Fitting a nanobody to COQ7

A tryptophan on one helix of COQ7, a ubiquinone biosynthesis protein from Pseudomonadota, offers a broad aromatic ring to our starting nanobody. Around it lie acidic side chains, prolines and a glycine-rich loop. Nothing here has been made or assayed: every structure and outcome is computed.

The target: MVRELRSDHAGESGAVYIYKGITAVAHWRQDVELLAFARQHGDTETEHLRLIEDWLPAERRSRLLLPWRMAGWLTGALPALFGRRAVYGTIAAVETFVDVHYQQQIDHLRQHGGPAGLLPLLARCQVDEQHHRDEAAALAGHDSPWLLRWWCKVVSSGSAAAVVLARRV

The starting nanobody: QVQLQESGGGLVQPGGSLRLSCAASGSISSINIRGWYRQAPGKQRELVAAISHRGTTEYADSVKGRFTISRDNAKNTVYLQMNSLKPEDTAVYYCTAFDYDRDRNYWGQGTQVTVSS

Co-folded model of the target and the binder:
Amino acid sequence: MVRELRSDHAGESGAVYIYKGITAVAHWRQDVELLAFARQHGDTETEHLRLIEDWLPAERRSRLLLPWRMAGWLTGALPALFGRRAVYGTIAAVETFVDVHYQQQIDHLRQHGGPAGLLPLLARCQVDEQHHRDEAAALAGHDSPWLLRWWCKVVSSGSAAAVVLARRV
Amino acid sequence: QVQLQESGGGLVQPGGSLRLSCAASGSISSINIRGWYRQAPGKQRELVAAISHRGTTEYADSVKGRFTISRDNAKNTVYLQMNSLKPEDTAVYYCTAFDYDRDRNYWGQGTQVTVSS
Repeated sequence: MVRELRSDHAGESGAVYIYKGITAVAHWRQDVELLAFARQHGDTETEHLRLIEDWLPAERRSRLLLPWRMAGWLTGALPALFGRRAVYGTIAAVETFVDVHYQQQIDHLRQHGGPAGLLPLLARCQVDEQHHRDEAAALAGHDSPWLLRWWCKVVSSGSAAAVVLARRV
Repeated sequence: QVQLQESGGGLVQPGGSLRLSCAASGSISSINIRGWYRQAPGKQRELVAAISHRGTTEYADSVKGRFTISRDNAKNTVYLQMNSLKPEDTAVYYCTAFDYDRDRNYWGQGTQVTVSS
């Protein structure tokens, strides 16, 4: 269970920086709607990070937090250069991966037990991530450019690789 | 190697108070999560309260405002102060400890709490 919490902490840390990257570009583009989106979602991810840190000692956290933050910032900033729809598609892809990751941990805790207090924590985080996914998906629309679909596939694969690394390091 | 011993259970009238204690013995690491679960007859075991290594607490909605979990790290002991007890709080209360170094959860044998006139 400690390795899973480490990956959750790394993921939430990266997610905070996704929204920081979006904010930087949205501010430069003067996109008020995207700034509001990034602030609302970013505040939620910051709260999730704080909650996980209350239950995961610093010495058990990932050693790769600086790279996770940098990757997160770029994951937000790059699509933001192409506008709101690119951001919303990216966030929907990220949050879809995060939902599955949380669900796997919740299922494991229900079947095998684990640390007291962890199940309600993960469930609260997952509900918020599901709302972010659904909101972003609705804003992204039905059709997406081939390049955006390729980019979202890269982001999803990168998120999976990051979880594997964060569980170990 | 880690043993948890609960104490402080018993019979109490509605509106009364009890304080449960759970001492850990053996080779548990200093960084751990402590918690209390309860199981009433015919029901599934449920979380009552948890306390993190930093002292952050989590409570079941049914006990918020009435129960307080605390820990004394020098004695390796966790406490559950139960106030304003109700008949529905009647259950066997189990303490737990999660050891970060061993990635393992330990359980006590349980102590009976009965709230009845």

Residues are numbered sequentially along each chain, not by an antibody scheme. The binder's CDR2 begins against the target's Asp54 and Trp55, while CDR3 reaches the target's N terminus and its loop at Gly114 and Pro115. Each mutant is built on the best design so far and compared with it.

Rank p.His53Glu + p.Phe98His against the starting design: which binds more strongly? The starting design, by prediction. Glutamate gives up the histidine's packing on the target's Trp55, Leu56 and Pro57, and may be unwelcome near the target's acidic Asp54. The binder's His98 keeps the target's Pro115 but loses Val2.

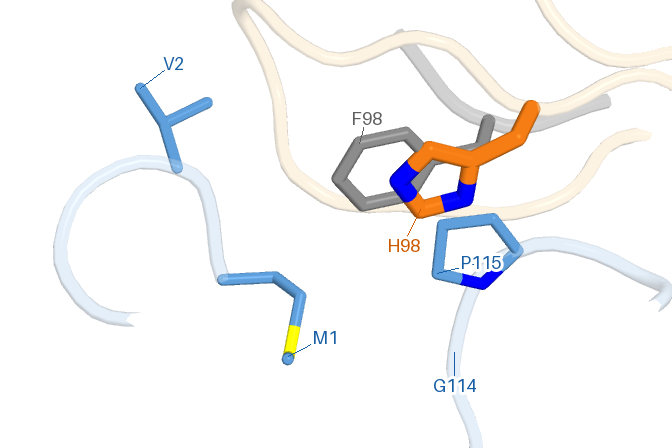
p.Phe98His near the target's Val2, Gly114 and Pro115, with the old side chain gray, the new one orange and target residues blue. In every panel, a dashed line is a polar contact in that particular model; the discussion ignores those that don't recur across predictions.

Does p.Ile31Asn + p.Ser52Thr + p.Tyr100Met make this binder stickier? No, it is predicted to be about equally sticky, so the starting design stays. Asn31 adds a hydrogen bond to the target's Glu59, and Met100 spreads over its Val2, Leu56 and Pro57. But binder positions 52 and 100 lose their hydrogen bonds to the target's backbone, so gains and losses may cancel.

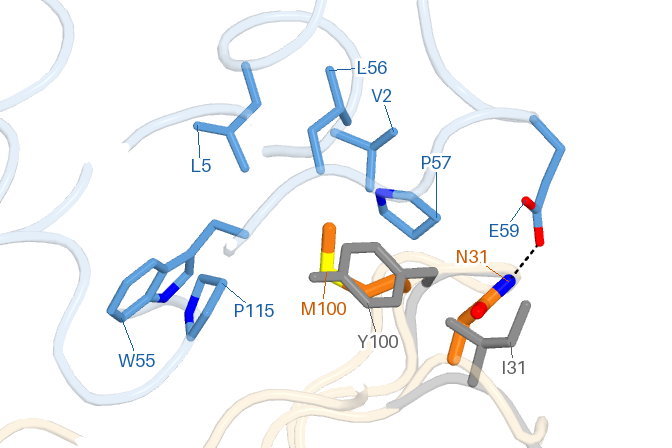
p.Tyr100Met and p.Ile31Asn beside the target's Val2, Leu56, Pro57 and Glu59.

If we introduce p.Thr96Lys + p.Tyr100Ser, does binding go down? Yes, predicted binding drops sharply, and no reliable pose emerges. Serine is probably too short to cover the target's Pro57 as tyrosine does. Lysine also adds bulk and charge where threonine only grazed the target's Ala116.

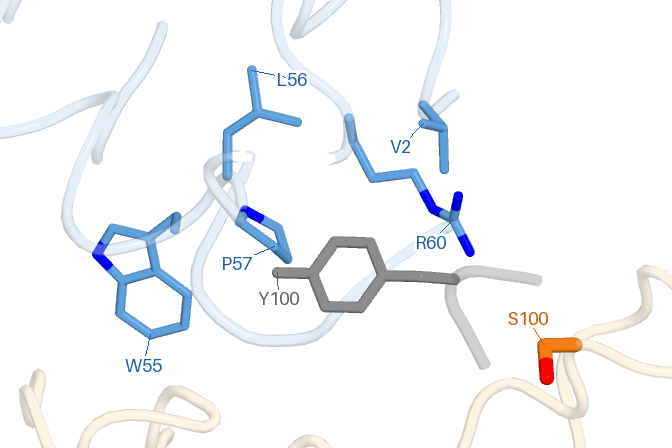
p.Tyr100Ser laid onto the earlier pose, near the target's Trp55, Leu56 and Pro57.

Which binds more strongly, p.Ala50Met + p.Arg54Gly + p.Asp101Ser or the best design so far? The latter is predicted to win by far, and the mutant's placement is uncertain. The mutations remove salt bridges to the target's Asp54 and Arg60, and methionine may crowd the spot where alanine meets its Trp55 and Ala116.

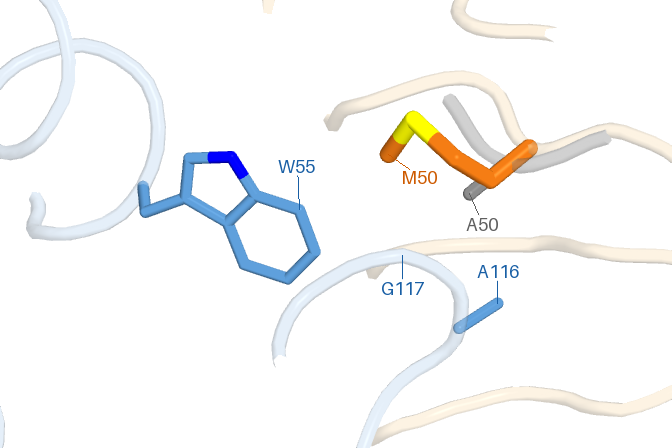
p.Ala50Met beside the target's Trp55, Ala116 and Gly117.

Is the binder stickier with p.Ile31Thr + p.Asp103Gly? No, it is modelled as less sticky. Threonine still rests on the target's Pro57, so the likelier cause is glycine, which loses the aspartate's hydrogen bonds to the backbone of the target's Met1 and Val2.

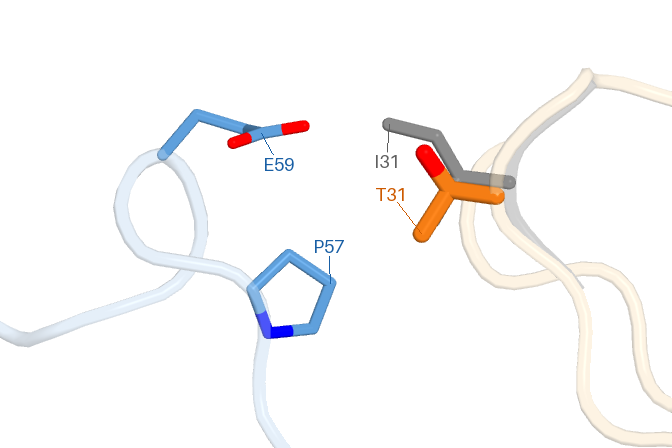
p.Ile31Thr beside the target's Pro57 and Glu59.

Does binding fall with p.His53Tyr + p.Tyr100Met? No, predicted binding goes up, and both mutations carry forward. Tyr53 lies along the target from Asp54 to Pro57 and hydrogen-bonds to the backbone of the target's Glu53. Met100 trades a hydrogen bond to the target's Trp55 backbone for nonpolar contact with Val2 and Leu56. Methionine also appeared in the earlier tie, which suggests, without proving, that the larger ring matters.

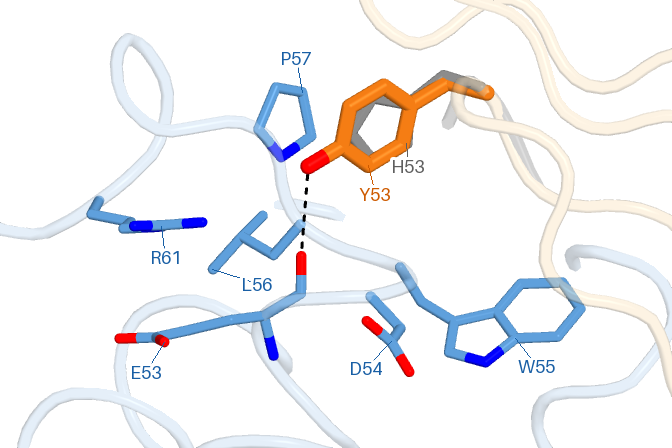
p.His53Tyr along the target's Glu53 to Pro57.

How does p.Gly35Ser + p.Tyr53Ile + p.Thr56Gly rank against the new best design? It is predicted to bind more weakly. Isoleucine loses the tyrosine's hydrogen bond and broad packing, while glycine nearly lets go of the target's Asp54. Binder position 35 hardly reaches the target either way.

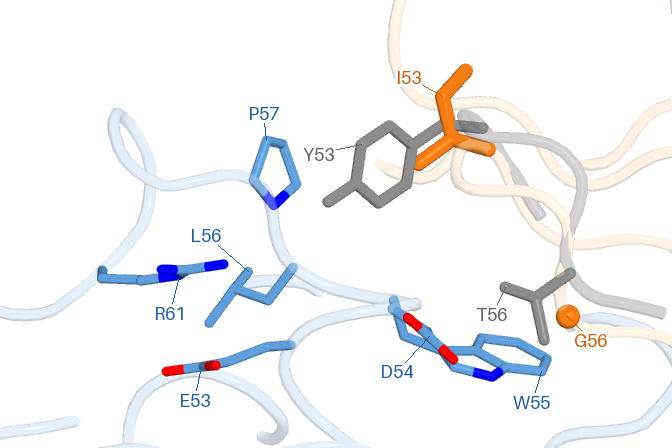
p.Tyr53Ile and p.Thr56Gly near the target's Asp54, Trp55 and Pro57.

Does p.Arg34Leu + p.Glu58Leu add stickiness? No, the two designs look equivalent in the prediction, and neither mutation is kept. Leu58 still touches the target's Pro120 but gives up Trp55 and the salt bridge to Arg124, so that bridge seems dispensable. Binder position 34 stays at the fringe.

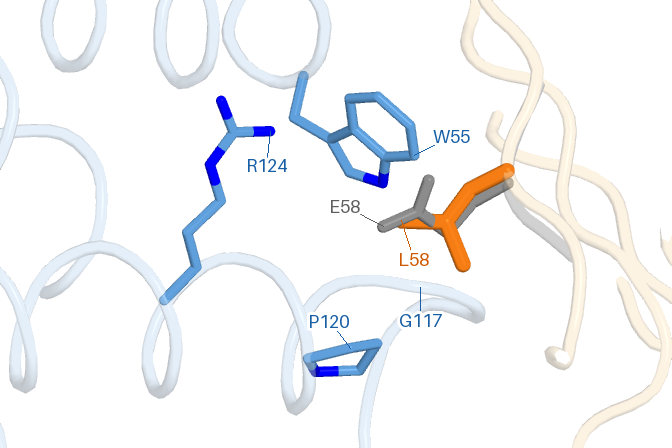
p.Glu58Leu near the target's Trp55, Pro120 and Arg124.

So if we try p.Ser52Gly + p.Phe98Tyr + p.Asp103Asn, does binding go down? Yes, the computed drop is large. Glycine lacks the hydroxyl that can bond to the target's Asp54 backbone. Tyr98 and Asn103 both lose the target's Val2, although the asparagine still bonds to Met1. Several anchors loosen together, so none can be singled out.

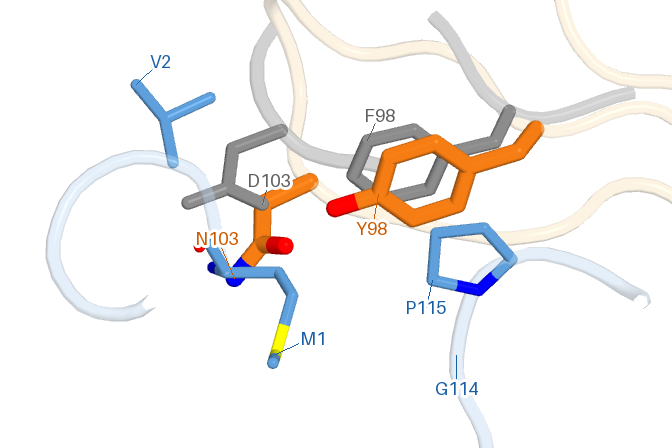
p.Phe98Tyr and p.Asp103Asn near the target's Met1, Val2, Gly114 and Pro115.

Rank p.Ile31Asn + p.Ala50Pro against the best design so far: which is stronger? The mutant is predicted to be stronger, and we keep both mutations. Asparagine stays on the target's Pro57 and hydrogen-bonds to Glu59. Proline keeps alanine's contacts with the target's Trp55 and Ala116 and adds Gly117, so its compact ring may fill the space more snugly.

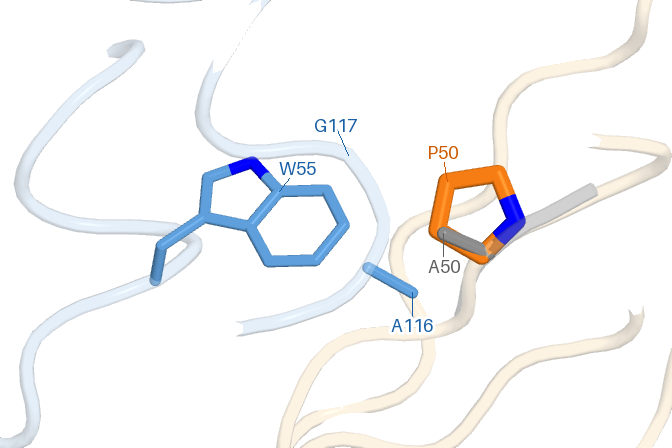
p.Ala50Pro beside the target's Trp55, Ala116 and Gly117.

Does p.Ser52Thr + p.Thr56Val + p.Asn105Leu make the binder stickier? Yes, it is predicted to be stickier, and all three carry forward. This time Thr52 keeps the hydrogen bond to the target's Asp54 backbone and also presses against that residue, as does Val56. Leu105 exchanges a hydrogen bond for packing on the target's Gly113 and Gly114, whose lack of side chains leaves backbone open to cover. The binder's Tyr53 also gains a bond to the target's Leu56 backbone.

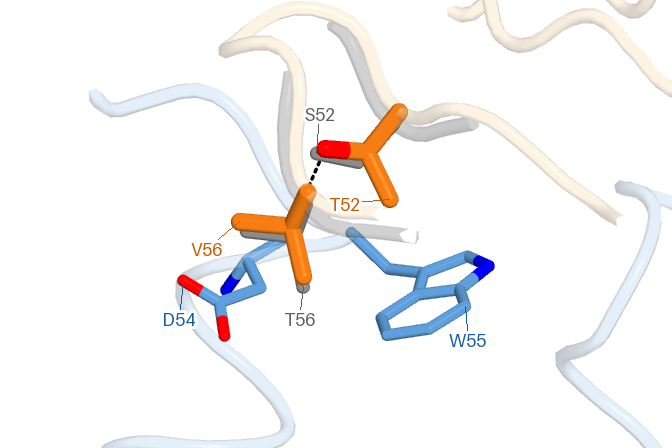
p.Ser52Thr and p.Thr56Val beside the target's Asp54 and Trp55.

If we now introduce p.Ile33Arg + p.Tyr53Ile + p.Arg54His, does binding drop? Yes, steeply in the prediction, with no dependable pose. Arginine puts a charge where isoleucine touched the target's Trp55 and Pro115. The tyrosine's ring is gone too, and histidine probably cannot maintain the salt bridge to the target's Asp54.

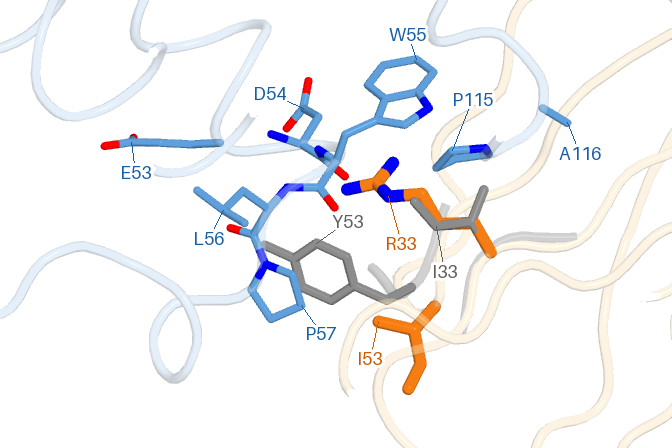
p.Tyr53Ile and p.Ile33Arg laid onto the earlier pose, near the target's Trp55, Pro57 and Pro115.

Which is stronger, p.Arg34Lys + p.Pro50Ile + p.Phe98Pro or the best design so far? The latter, by a wide computed margin; the mutant cannot be placed with confidence. Isoleucine may be too bulky between the target's Trp55 and Ala116. Proline at binder position 98 removes a ring from the target's Gly114 and Pro115 and could distort CDR3.

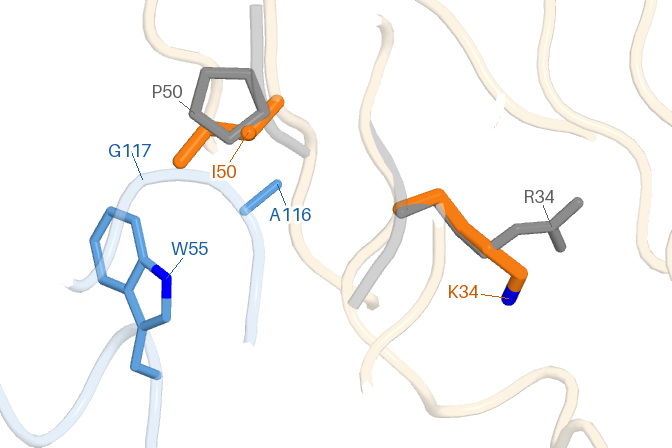
p.Pro50Ile and p.Arg34Lys laid onto the earlier pose, near the target's Trp55, Ala116 and Gly117.

Would p.Arg34Asn + p.Pro50Leu + p.Asp103Asn be stickier? No, it is predicted to be far less sticky, without a trustworthy pose. Like methionine and isoleucine, leucine may overfill binder position 50, though none was tried alone. Asparagine also removes the charge next to the target's N terminus.

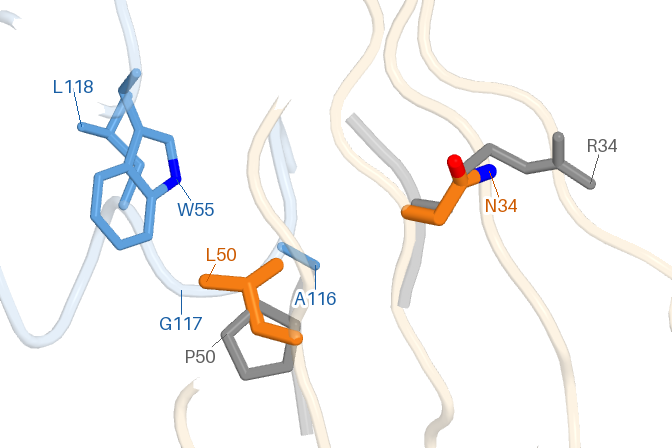
p.Pro50Leu and p.Arg34Asn laid onto the earlier pose, near the target's Trp55, Ala116 and Gly117.

Does binding go down with p.Ile33Lys + p.Leu105Ile? Yes, predicted binding falls a long way, and the pose is unresolved. Lysine, like arginine, brings charge to the nonpolar contact with the target's Trp55 and Pro115. That seems the harsher change, although isoleucine's branching could also fit the target's Gly113 and Gly114 poorly.

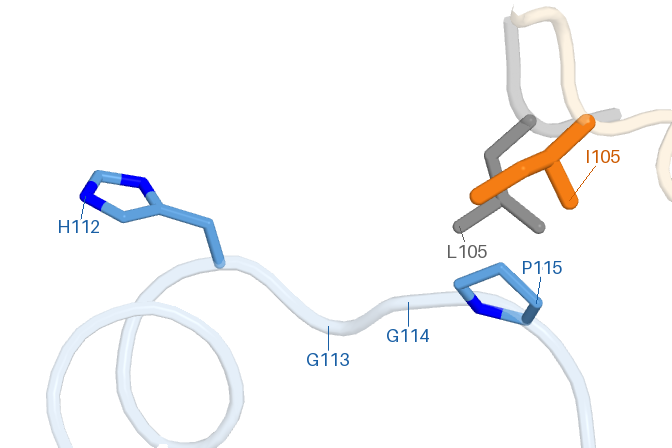
p.Leu105Ile beside the target's Gly113, Gly114 and Pro115.

Where does p.Tyr53Arg + p.Asp103Pro rank? Far below the best design so far in predicted binding. Arginine forms a salt bridge with the target's Glu59 and still touches Pro57, but abandons the tyrosine's other packing and its backbone bonds. Proline loses the hydrogen bonds to the target's Met1 and Val2. The new bridge apparently cannot repay these losses.

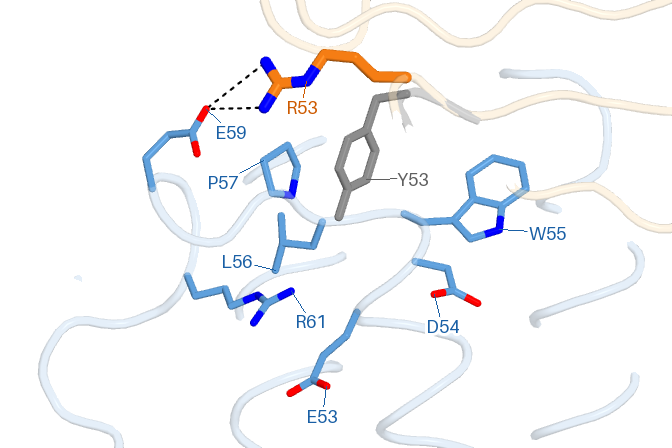
p.Tyr53Arg near the target's Trp55, Pro57 and Glu59.

Does p.Thr52Ile + p.Leu105Met make the binder stickier? No, it is modelled as much less sticky. Isoleucine still contacts the target's Asp54 and Trp55 but loses the backbone hydrogen bond, and methionine only brushes its Gly114. The binder's Pro50 and Val56 also lose contacts, suggesting that CDR2 sits less snugly.

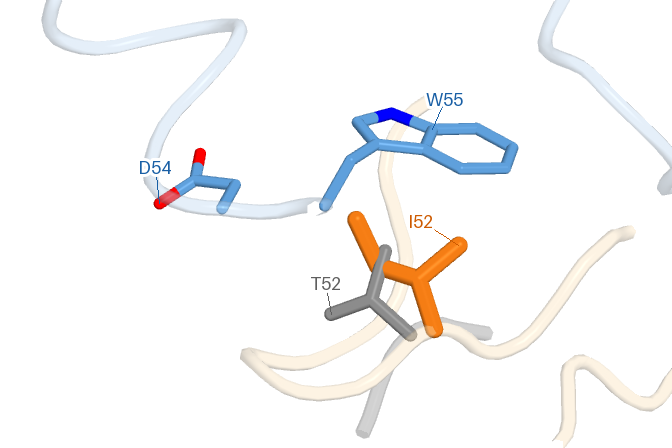
p.Thr52Ile beside the target's Asp54 and Trp55.

The overall best design carries p.Ile31Asn + p.Ala50Pro + p.Ser52Thr + p.Tyr100Met + p.His53Tyr + p.Thr56Val + p.Asn105Leu. It is predicted to bind far better than the start, with a confidently modelled interface, although Asn31 no longer shows its hydrogen bond to the target's Glu59.

Its sequence: QVQLQESGGGLVQPGGSLRLSCAASGSISSNNIRGWYRQAPGKQRELVAPITYRGVTEYADSVKGRFTISRDNAKNTVYLQMNSLKPEDTAVYYCTAFDMDRDRLYWGQGTQVTVSS

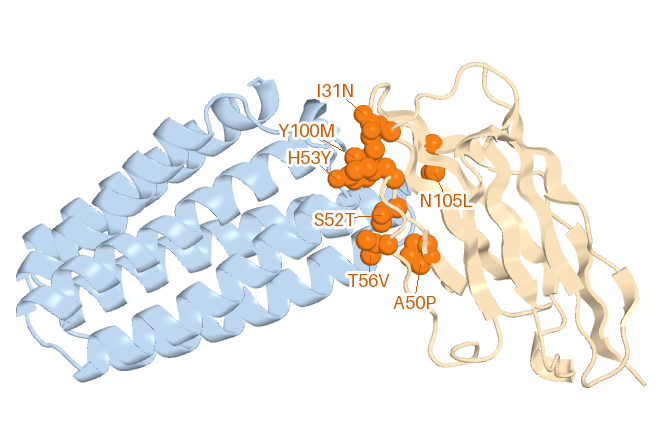
The final complex, with the target pale blue, the binder pale orange and side chains that differ from the start as orange spheres.

So what does this target want? The predictions favor close cover of its Asp54 to Pro57 stretch, with a nonpolar residue at binder position 33, a compact proline at 50, a small hydroxyl side chain at 52 and tyrosine at 53. In CDR3 they favor methionine at 100 against the target's Val2, Leu56 and Pro57, phenylalanine at 98 and leucine at 105 on its glycine-rich loop, and aspartate at 103 against its N-terminal backbone. The binder's Arg54 and Asp101 keep salt bridges to the target's Asp54 and Arg60, whereas the bridge to Arg124 appears optional.

Because mutations always came in groups, each preference is an inference. With that caution, the predictions argue against positive charge at binder position 33, bulk at 50, losing the hydroxyl at 52 or the ring at 53, a tiny side chain at 100, and replacing Phe98 or Asp103.